User: What surface does this minibinder cover on its target, a cupin domain-containing protein from Actinomycetes?

Target sequence: MVMSTNAVETLRYTKIETTADGGSAFVDGRIELSVREVATGVIPQAVGELASGGALFVRSGEFDSAPHTAPARQWVVMLRGSVEVTVTSGEKRVFAPGDLLLAADVDGLGHRTATLGDPPFEALYIAAPEEASAPAVPE

Starting binder sequence: QRLSRRERIRDFILRQVRFLLRQAGRPEYDRFYRLFLDRGLDYYLDSFLEADYSEEEIARELERQFDRYFGRRSGDDRAAEI

Predicted complex (target, then binder):
Amino acid sequence: MVMSTNAVETLRYTKIETTADGGSAFVDGRIELSVREVATGVIPQAVGELASGGALFVRSGEFDSAPHTAPARQWVVMLRGSVEVTVTSGEKRVFAPGDLLLAADVDGLGHRTATLGDPPFEALYIAAPEEASAPAVPE
Amino acid sequence: QRLSRRERIRDFILRQVRFLLRQAGRPEYDRFYRLFLDRGLDYYLDSFLEADYSEEEIARELERQFDRYFGRRSGDDRAAEI
């Protein structure tokens, strides 16, 4: 079987970002993983670091939210159930258990999220501050 | 005389946006209003109709988005939503 062209292991994610014209859009992202021991004596594993702060676990019923911005820049990990996100172009993507989303459209027109299927819906929301060097003015 | 639900909600959204923009100050009013009219109105209208939002729910969500856009938050934060 032909292997992937890249030896570097990655964790893929979807970012929702505010576009230059104030809309929202999906951007595909990745985090490189390096093989290392996470603790002495543990078999080496592919490890990635996420700059993060506190986390919220949320369990909810069905919902179909109005358009809204991300309340903060945050990672979202679906643990149970699926949601469909719609951005300003009308493009939709589904996020199922195990999928990683970076909600980063903290301004602009925002995005819409609706549950798919039967409750409960469960997710972790993990604060994802900007990189330490993020400027007040991008250029 | 009798407006469709879509037209009534459209008119309501426009009234709410104009009301909120009076609170935001003059220079930013024009820029945001153009963005909203150019790209936001149909997107918001379609979203609210598909989700079957009431006028009260629409007003609350528009206020929340305006607070974020102009640097203020509503008293009720929806941090738990994606």
């Amino acid at each position: 079987m032909v292997m992937s062209t890249n030896a570097v292991e990655t964790l893929r994610y979807t970012k929702i970002e505010t576009t230059a014209d104030g809309g929202s859009a999906f951007v595909d992202g990745r985090i490189e993983l390096s093989v290392r021991e996470v603790a002495t004596g543990v078999i080496p594993q592919a490890v990635g670091e996420l700059a993060s702060g506190g986390a919220l676990f949320v369990r909810s019923g069905e919902f179909d939210s109005a358009p809204h911005t991300a309340p903060a820049r945050q990672w979202v990990v679906m643990l149970r159930g699926s949601v469909e996100v719609t951005v300003t172009s009308g493009e939709k993507r589904v996020f199922a258990p195990g999928d990683l989303l970076l909600a980063a459209d903290v301004d602009g027109l925002g995005h819409r999220t609706a549950t798919l299927g039967d409750p409960p819906f469960e997710a972790l929301y993990i604060a994802a501050p900007e990189e330490a060097s993020a400027p007040a003015v991008p250029e | 005389q009798r407006l469709s639900r879509r037209e009534r909600i459209r008119d309501f959204i426009l009234r709410q946006v104009r009301f909120l923009l009076r609170q935001a100050g003059r220079p930013e009013y024009d820029r945001f209003y153009r963005l909203f009219l150019d790209r936001g109105l149909d997107y918001y209208l379609d979203s609210f109709l598909e989700a079957d939002y009431s006028e009260e729910e629409i007003a609350r969500e528009l206020e929340r988005q305006f607070d974020r856009y102009f640097g203020r938050r509503s008293g009720d934060d929806r941090a738990a939503e994606i």

Advisor: It covers the target's loop from D64 to P71, the stretch from L109 to R112, and nearby strand residues such as T86 and V87. The binder's second helix lies across this surface and reaches target D21, its third helix meets the same loop, and its tail ends against target V76, T113 and Y125. All structures and effects on binding here are model predictions, untested by any assay.

User: Each design builds on the best so far, the parent sequence. What happens with E to R at position 50 and Y to L at position 53?

Advisor: The modelled interface deteriorates, and no reliable bound arrangement emerges. In the parent sequence, binder E50 forms a salt bridge with target R112, and binder Y53 hydrogen-bonds to the backbone of target A66. Arginine could repel R112 and leucine's side chain cannot hydrogen-bond, so either change may be responsible.

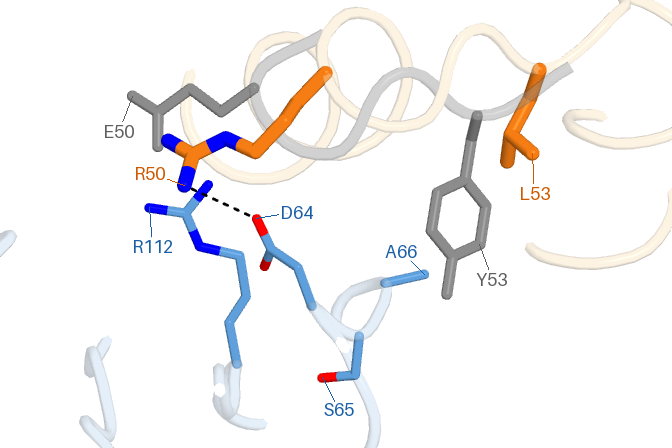
E to R at position 50 and Y to L at position 53 near target A66 and R112, with old side chains gray, new ones orange and target residues blue. Throughout, dashed lines are the polar contacts of just the one model drawn; the discussion ignores those that don't recur across predictions.

User: What about E to I at position 61 with A to Q at position 79?

Advisor: Expected affinity stays about the same, so neither change is kept. Position 61, in the third helix, still rests on target A66, and position 79, in the tail, on target P71. Backbone-directed hydrogen bonds from binder Y43 to target G110 and from binder A80 to target Y125 disappear at little apparent cost.

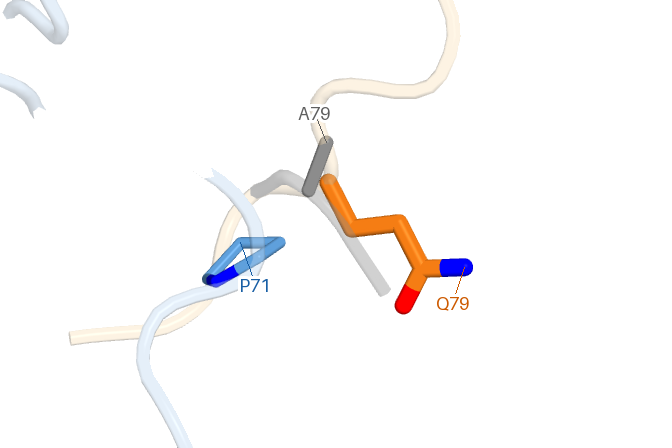
A to Q at position 79, beside target P71.

User: And Y to F at position 43?

Advisor: The modelled interface improves, and this design becomes the parent sequence. The tyrosine, in the second helix, packs on target P67, V87 and T88 and hydrogen-bonds to the backbone of T86, G110 and R112. Phenylalanine gives up those bonds but packs against all of these residues and H111 too. Binder Q65 also gains contact with target P67. The pocket seems to favor a snug nonpolar ring over a hydroxyl that must shed water to enter.

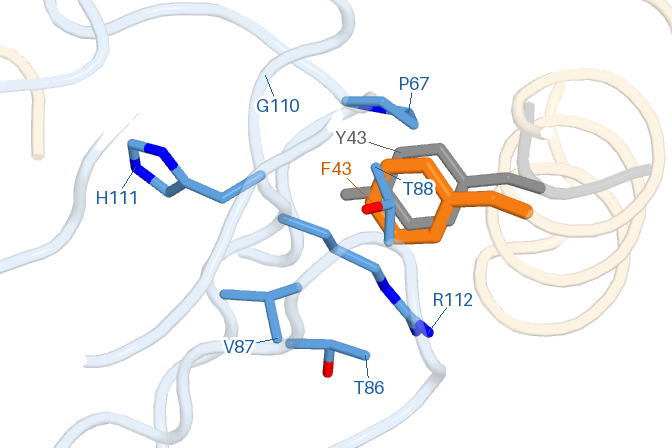
Y to F at position 43, among target P67, T86 to T88 and G110 to R112.

User: How does F to L at position 43 fare with F to M at position 48?

Advisor: The modelled interface is essentially as good as before, and the parent sequence stands. Leucine keeps target P67, T86, H111 and R112 but lets go of V87, T88 and G110. Methionine, further along the helix, loses the ring's hold on target A66 and P67. The thinner contacts do not explain the even result.

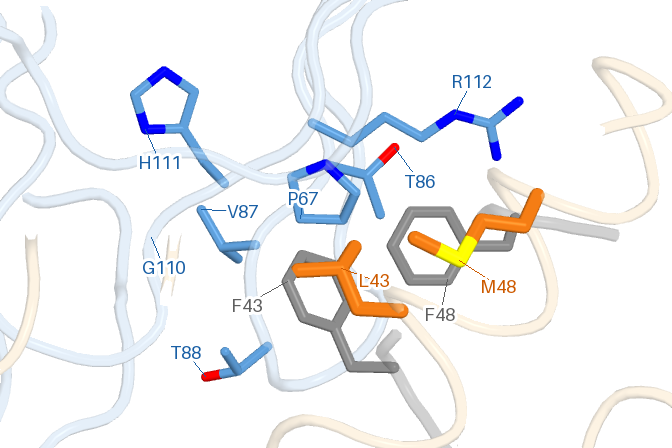
F to L at position 43 and F to M at position 48, with target P67, T86 and R112.

User: What of F to M at position 43 and A to L at position 51?

Advisor: This pair is expected to reduce affinity. Methionine loses target T86 and G110, while position 51 still touches target D64, and binder Y44, F48 and E50 each lose some packing. A flexible chain may brace the helix less well than a ring, or leucine may sit poorly beside the acidic D64.

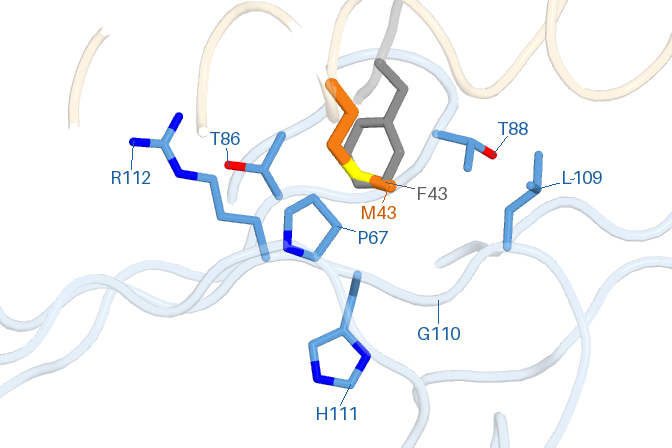
F to M at position 43, near target P67, T86 and G110.

User: Suppose the changes are R to A at position 68 and E to Y at position 81.

Advisor: Predicted affinity hardly moves, and both are set aside. Binder R68, in the third helix, only grazes target T69 to P71, so alanine has little to lose. In the tail, tyrosine gives up target P71 but keeps H68 and the backbone hydrogen bond to Q74.

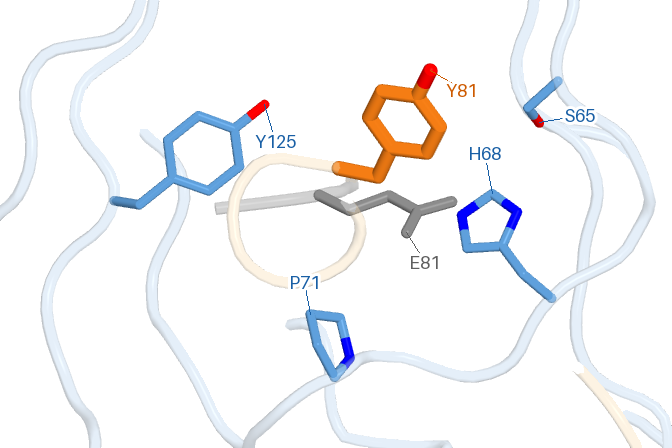
E to Y at position 81, near target H68 and P71.

User: What follows from R to Y at position 39 and I to L at position 82?

Advisor: The modelled interface deteriorates. Binder R39, in the second helix, has a salt bridge to target D21 and a hydrogen bond to T88, whereas tyrosine merely brushes D21 and L109. At the binder's tip, leucine trades target V83 for L101, and a backbone hydrogen bond moves from H111 to T113. The lost charge pair is a plausible cause, though the two changes are not separated.

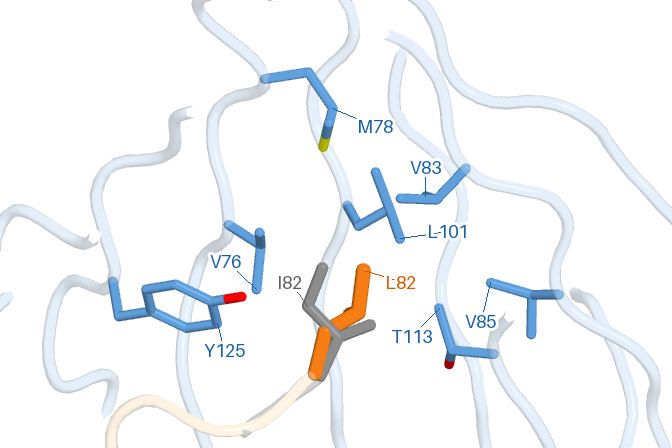
I to L at position 82, among target V76, V83, L101 and Y125.

User: And Y to M at position 44 with E to A at position 61?

Advisor: Together they are expected to reduce affinity. Binder Y44 packs on target P67 and L109 and hydrogen-bonds to the L109 backbone, while methionine keeps only P67. Alanine scarcely reaches target A66, and binder Q65 loses its hold on target P67. The grip on that loop seems to loosen, but neither change can be singled out.

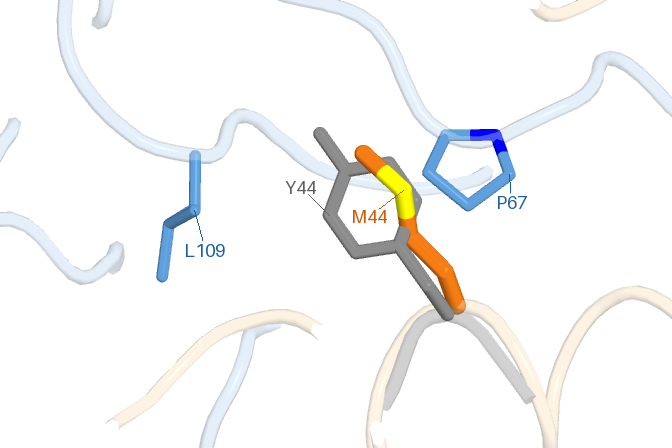
Y to M at position 44, beside target P67 and L109.

User: What does E to D at position 50 do?

Advisor: It leaves expected affinity about level and is not carried forward. The shorter acid still packs on target R112 and forms the salt bridge, suggesting that charge matters more here than length.

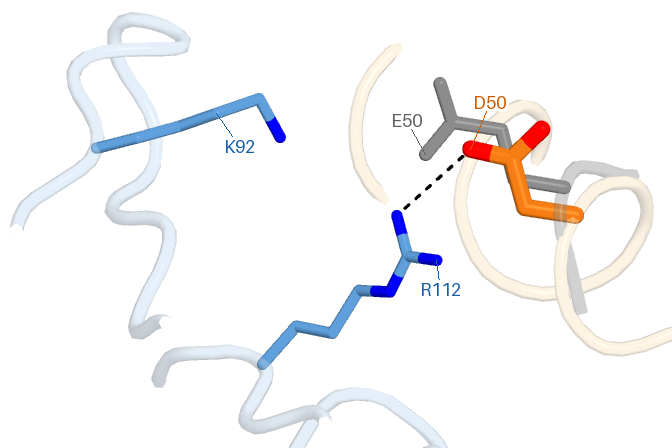
E to D at position 50, with target K92 and R112.

User: How about F to I at position 43 and R to K at position 68?

Advisor: The modelled interface deteriorates, with no dependable placement of the binder. Phenylalanine fills the pocket between target P67 and R112, and isoleucine, branched close to the backbone, may fit it badly. That seems likelier than harm from replacing the loosely engaged binder R68, but it remains an inference.

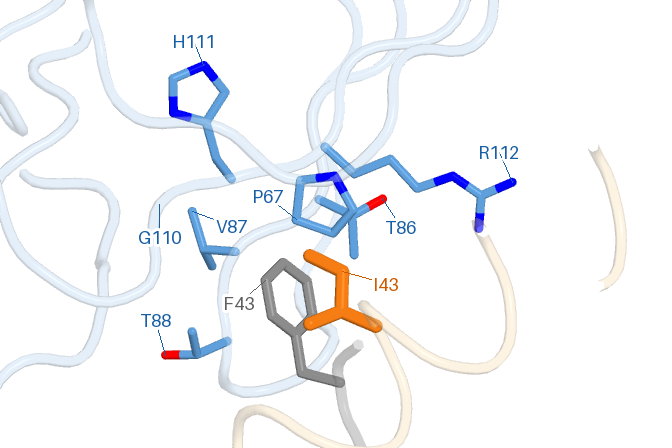
F to I at position 43, with target P67, T86 to T88 and G110 to R112.

User: What comes of R to I at position 78 and E to F at position 81?

Advisor: No real shift in affinity is predicted, so the parent sequence stays. Position 78, in the tail, swaps a glancing contact with target P71 for one with L56. Phenylalanine loses target H68 but keeps P71 and the backbone bond to Q74, which needs no particular side chain.

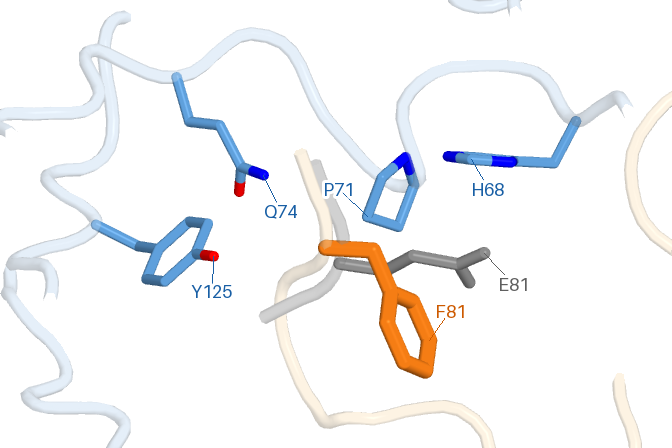
E to F at position 81, near target H68, P71 and Q74.

User: And Y to W at position 53 with R to Q at position 78?

Advisor: The modelled interface holds roughly steady, and neither change is adopted. Tryptophan, in the loop after the second helix, still packs on target A66 without tyrosine's hydrogen bond, and glutamine makes no lasting contact. Binder E50 gains a salt bridge to target K92, perhaps offsetting packing lost by binder Y44 and Q65.

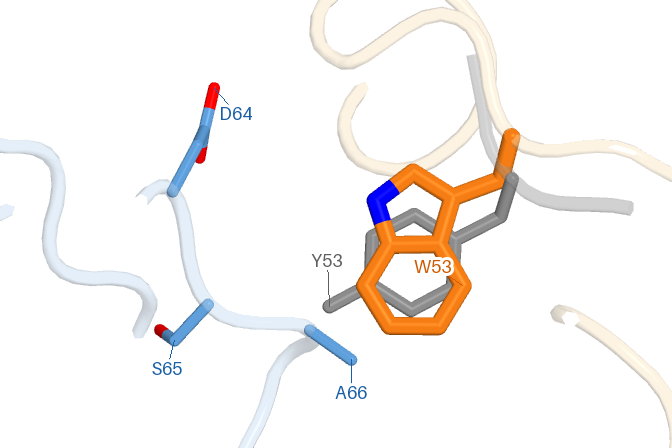
Y to W at position 53, beside target D64, S65 and A66.

User: What about R to F at position 39 alone?

Advisor: The change is expected to reduce affinity. Phenylalanine rests against target D21 but replaces neither the salt bridge nor the hydrogen bond to T88. Together with the earlier tyrosine, this suggests that the acidic D21 prefers a positive partner to a ring.

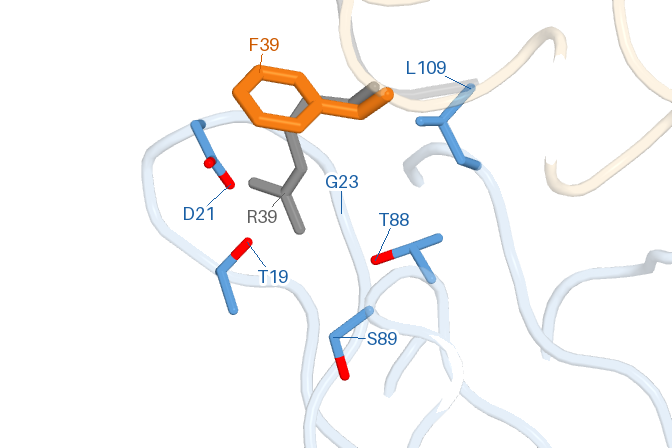
R to F at position 39, near target D21 and T88.

User: How do F to W at position 48 and I to L at position 82 turn out?

Advisor: Here the modelled interface deteriorates. The bulkier tryptophan only skims target A66 and P67, where phenylalanine packs. Leucine reaches target L101 but loses V83 and Y125, and binder Q65 and Y69 also shed contacts. Both designs with L82 fare worse, which hints that isoleucine's shape fits better, though each carries another change.

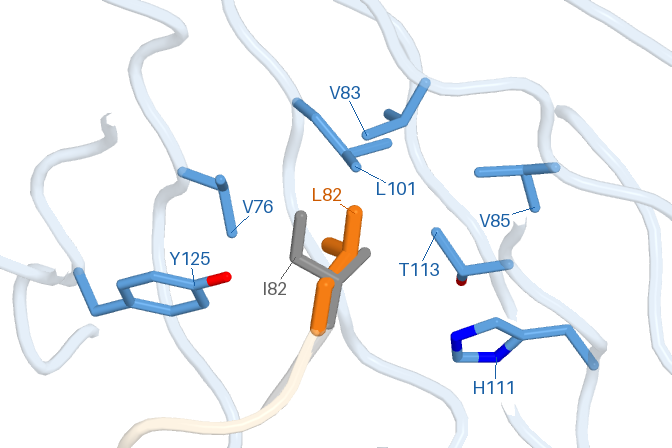
I to L at position 82, among target V76, V83, L101 and Y125.

User: What is the effect of Q to H at position 65 and R to K at position 68?

Advisor: They are expected to enhance affinity, and both enter the parent sequence. Glutamine engages target P67 to T69, whereas histidine packs on L109 and hydrogen-bonds to the G108 backbone. Lysine turns arginine's faint contact into hydrogen bonds with the backbone and side chain of target T69. The third helix now holds both loops, which may explain the gain, although the credit cannot be divided.

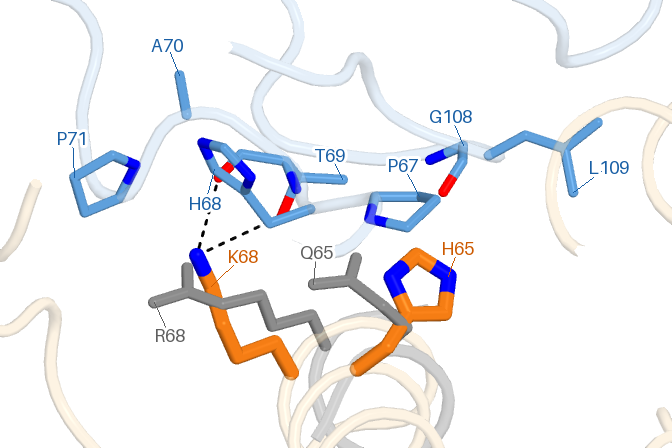
Q to H at position 65 and R to K at position 68, with target T69, G108 and L109.

User: And R to K at position 39 with Y to N at position 44?

Advisor: The modelled interface improves greatly, making this the new parent sequence. Lysine keeps the salt bridge to target D21 and adds packing there, though it drops the bond to T88. Asparagine keeps target P67 but loses L109, much as methionine does in a design that fares worse. A smaller residue might leave room for binder H65 beside target L109, but the contacts do not explain so large a gain or show which change supplies it.

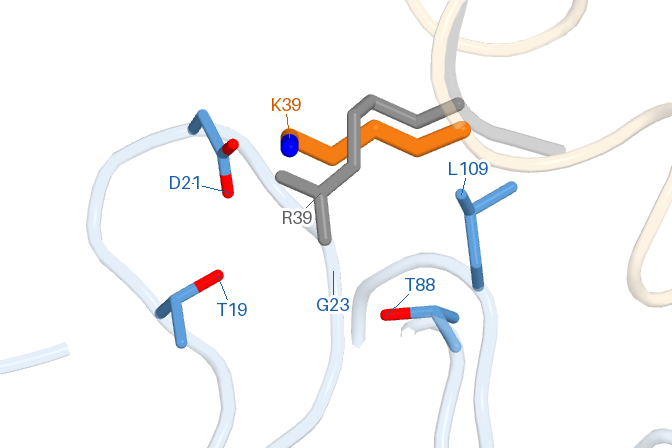
R to K at position 39, near target D21 and T88.

User: What happens with L to R at position 14 and E to I at position 81?

Advisor: They are expected to reduce affinity sharply. Position 14, in the first helix, has no stable target contact either way, so arginine might act by disturbing the binder's fold. Isoleucine keeps target H68 but loses P71 and the backbone bond to Q74 that both aromatic replacements preserve. Binder F43 also slips from target G110 and R112. Either change could be the cause.

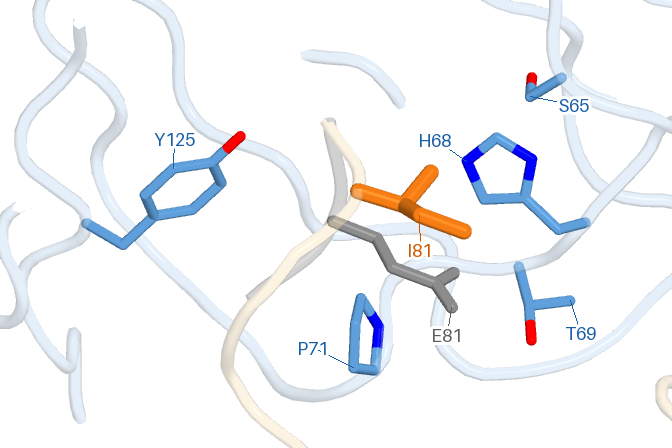
E to I at position 81, near target H68 and P71.

User: Which design is best overall?

Advisor: It is the one carrying K39, F43, N44, H65 and K68. Its interface is predicted with confidence and is greatly improved over the start.

Final binder sequence: QRLSRRERIRDFILRQVRFLLRQAGRPEYDRFYRLFLDKGLDFNLDSFLEADYSEEEIARELERHFDKYFGRRSGDDRAAEI

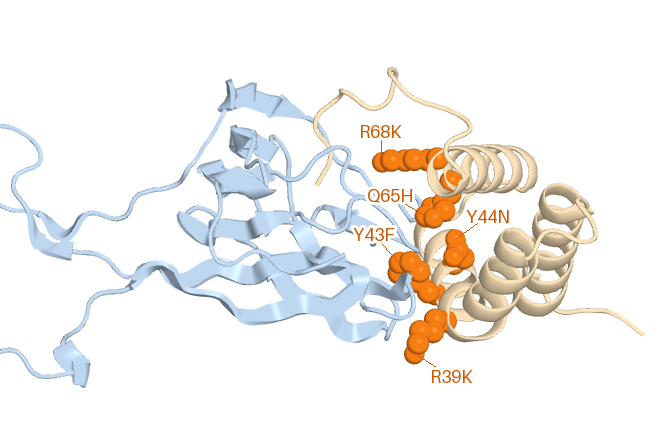
The whole final complex, with the target pale blue, the binder pale orange and side chains that differ from the start as orange spheres.

User: So what does this target want from a binder?

Advisor: The predictions favor a nonpolar side chain at binder position 43, best of all phenylalanine, in the pocket lined by target P67, T86 to T88 and G110 to R112. They favor a positive charge at 39 for target D21 and an acid of either length at 50 for target R112. H65 with K68 suits the target's loops at G108 and T69, and N44 is favored alongside K39. An aromatic residue at 53 covers target A66, and the tail is anchored by I82 against target V76 and Y125 and by the backbone of 81 at target Q74.

The clearest thing to avoid is an aromatic ring at 39. Judged only in pairs, the predictions also disfavor M or I at 43, L at 82, W at 48, R50 with L53, M44 with A61, and R14 with I81.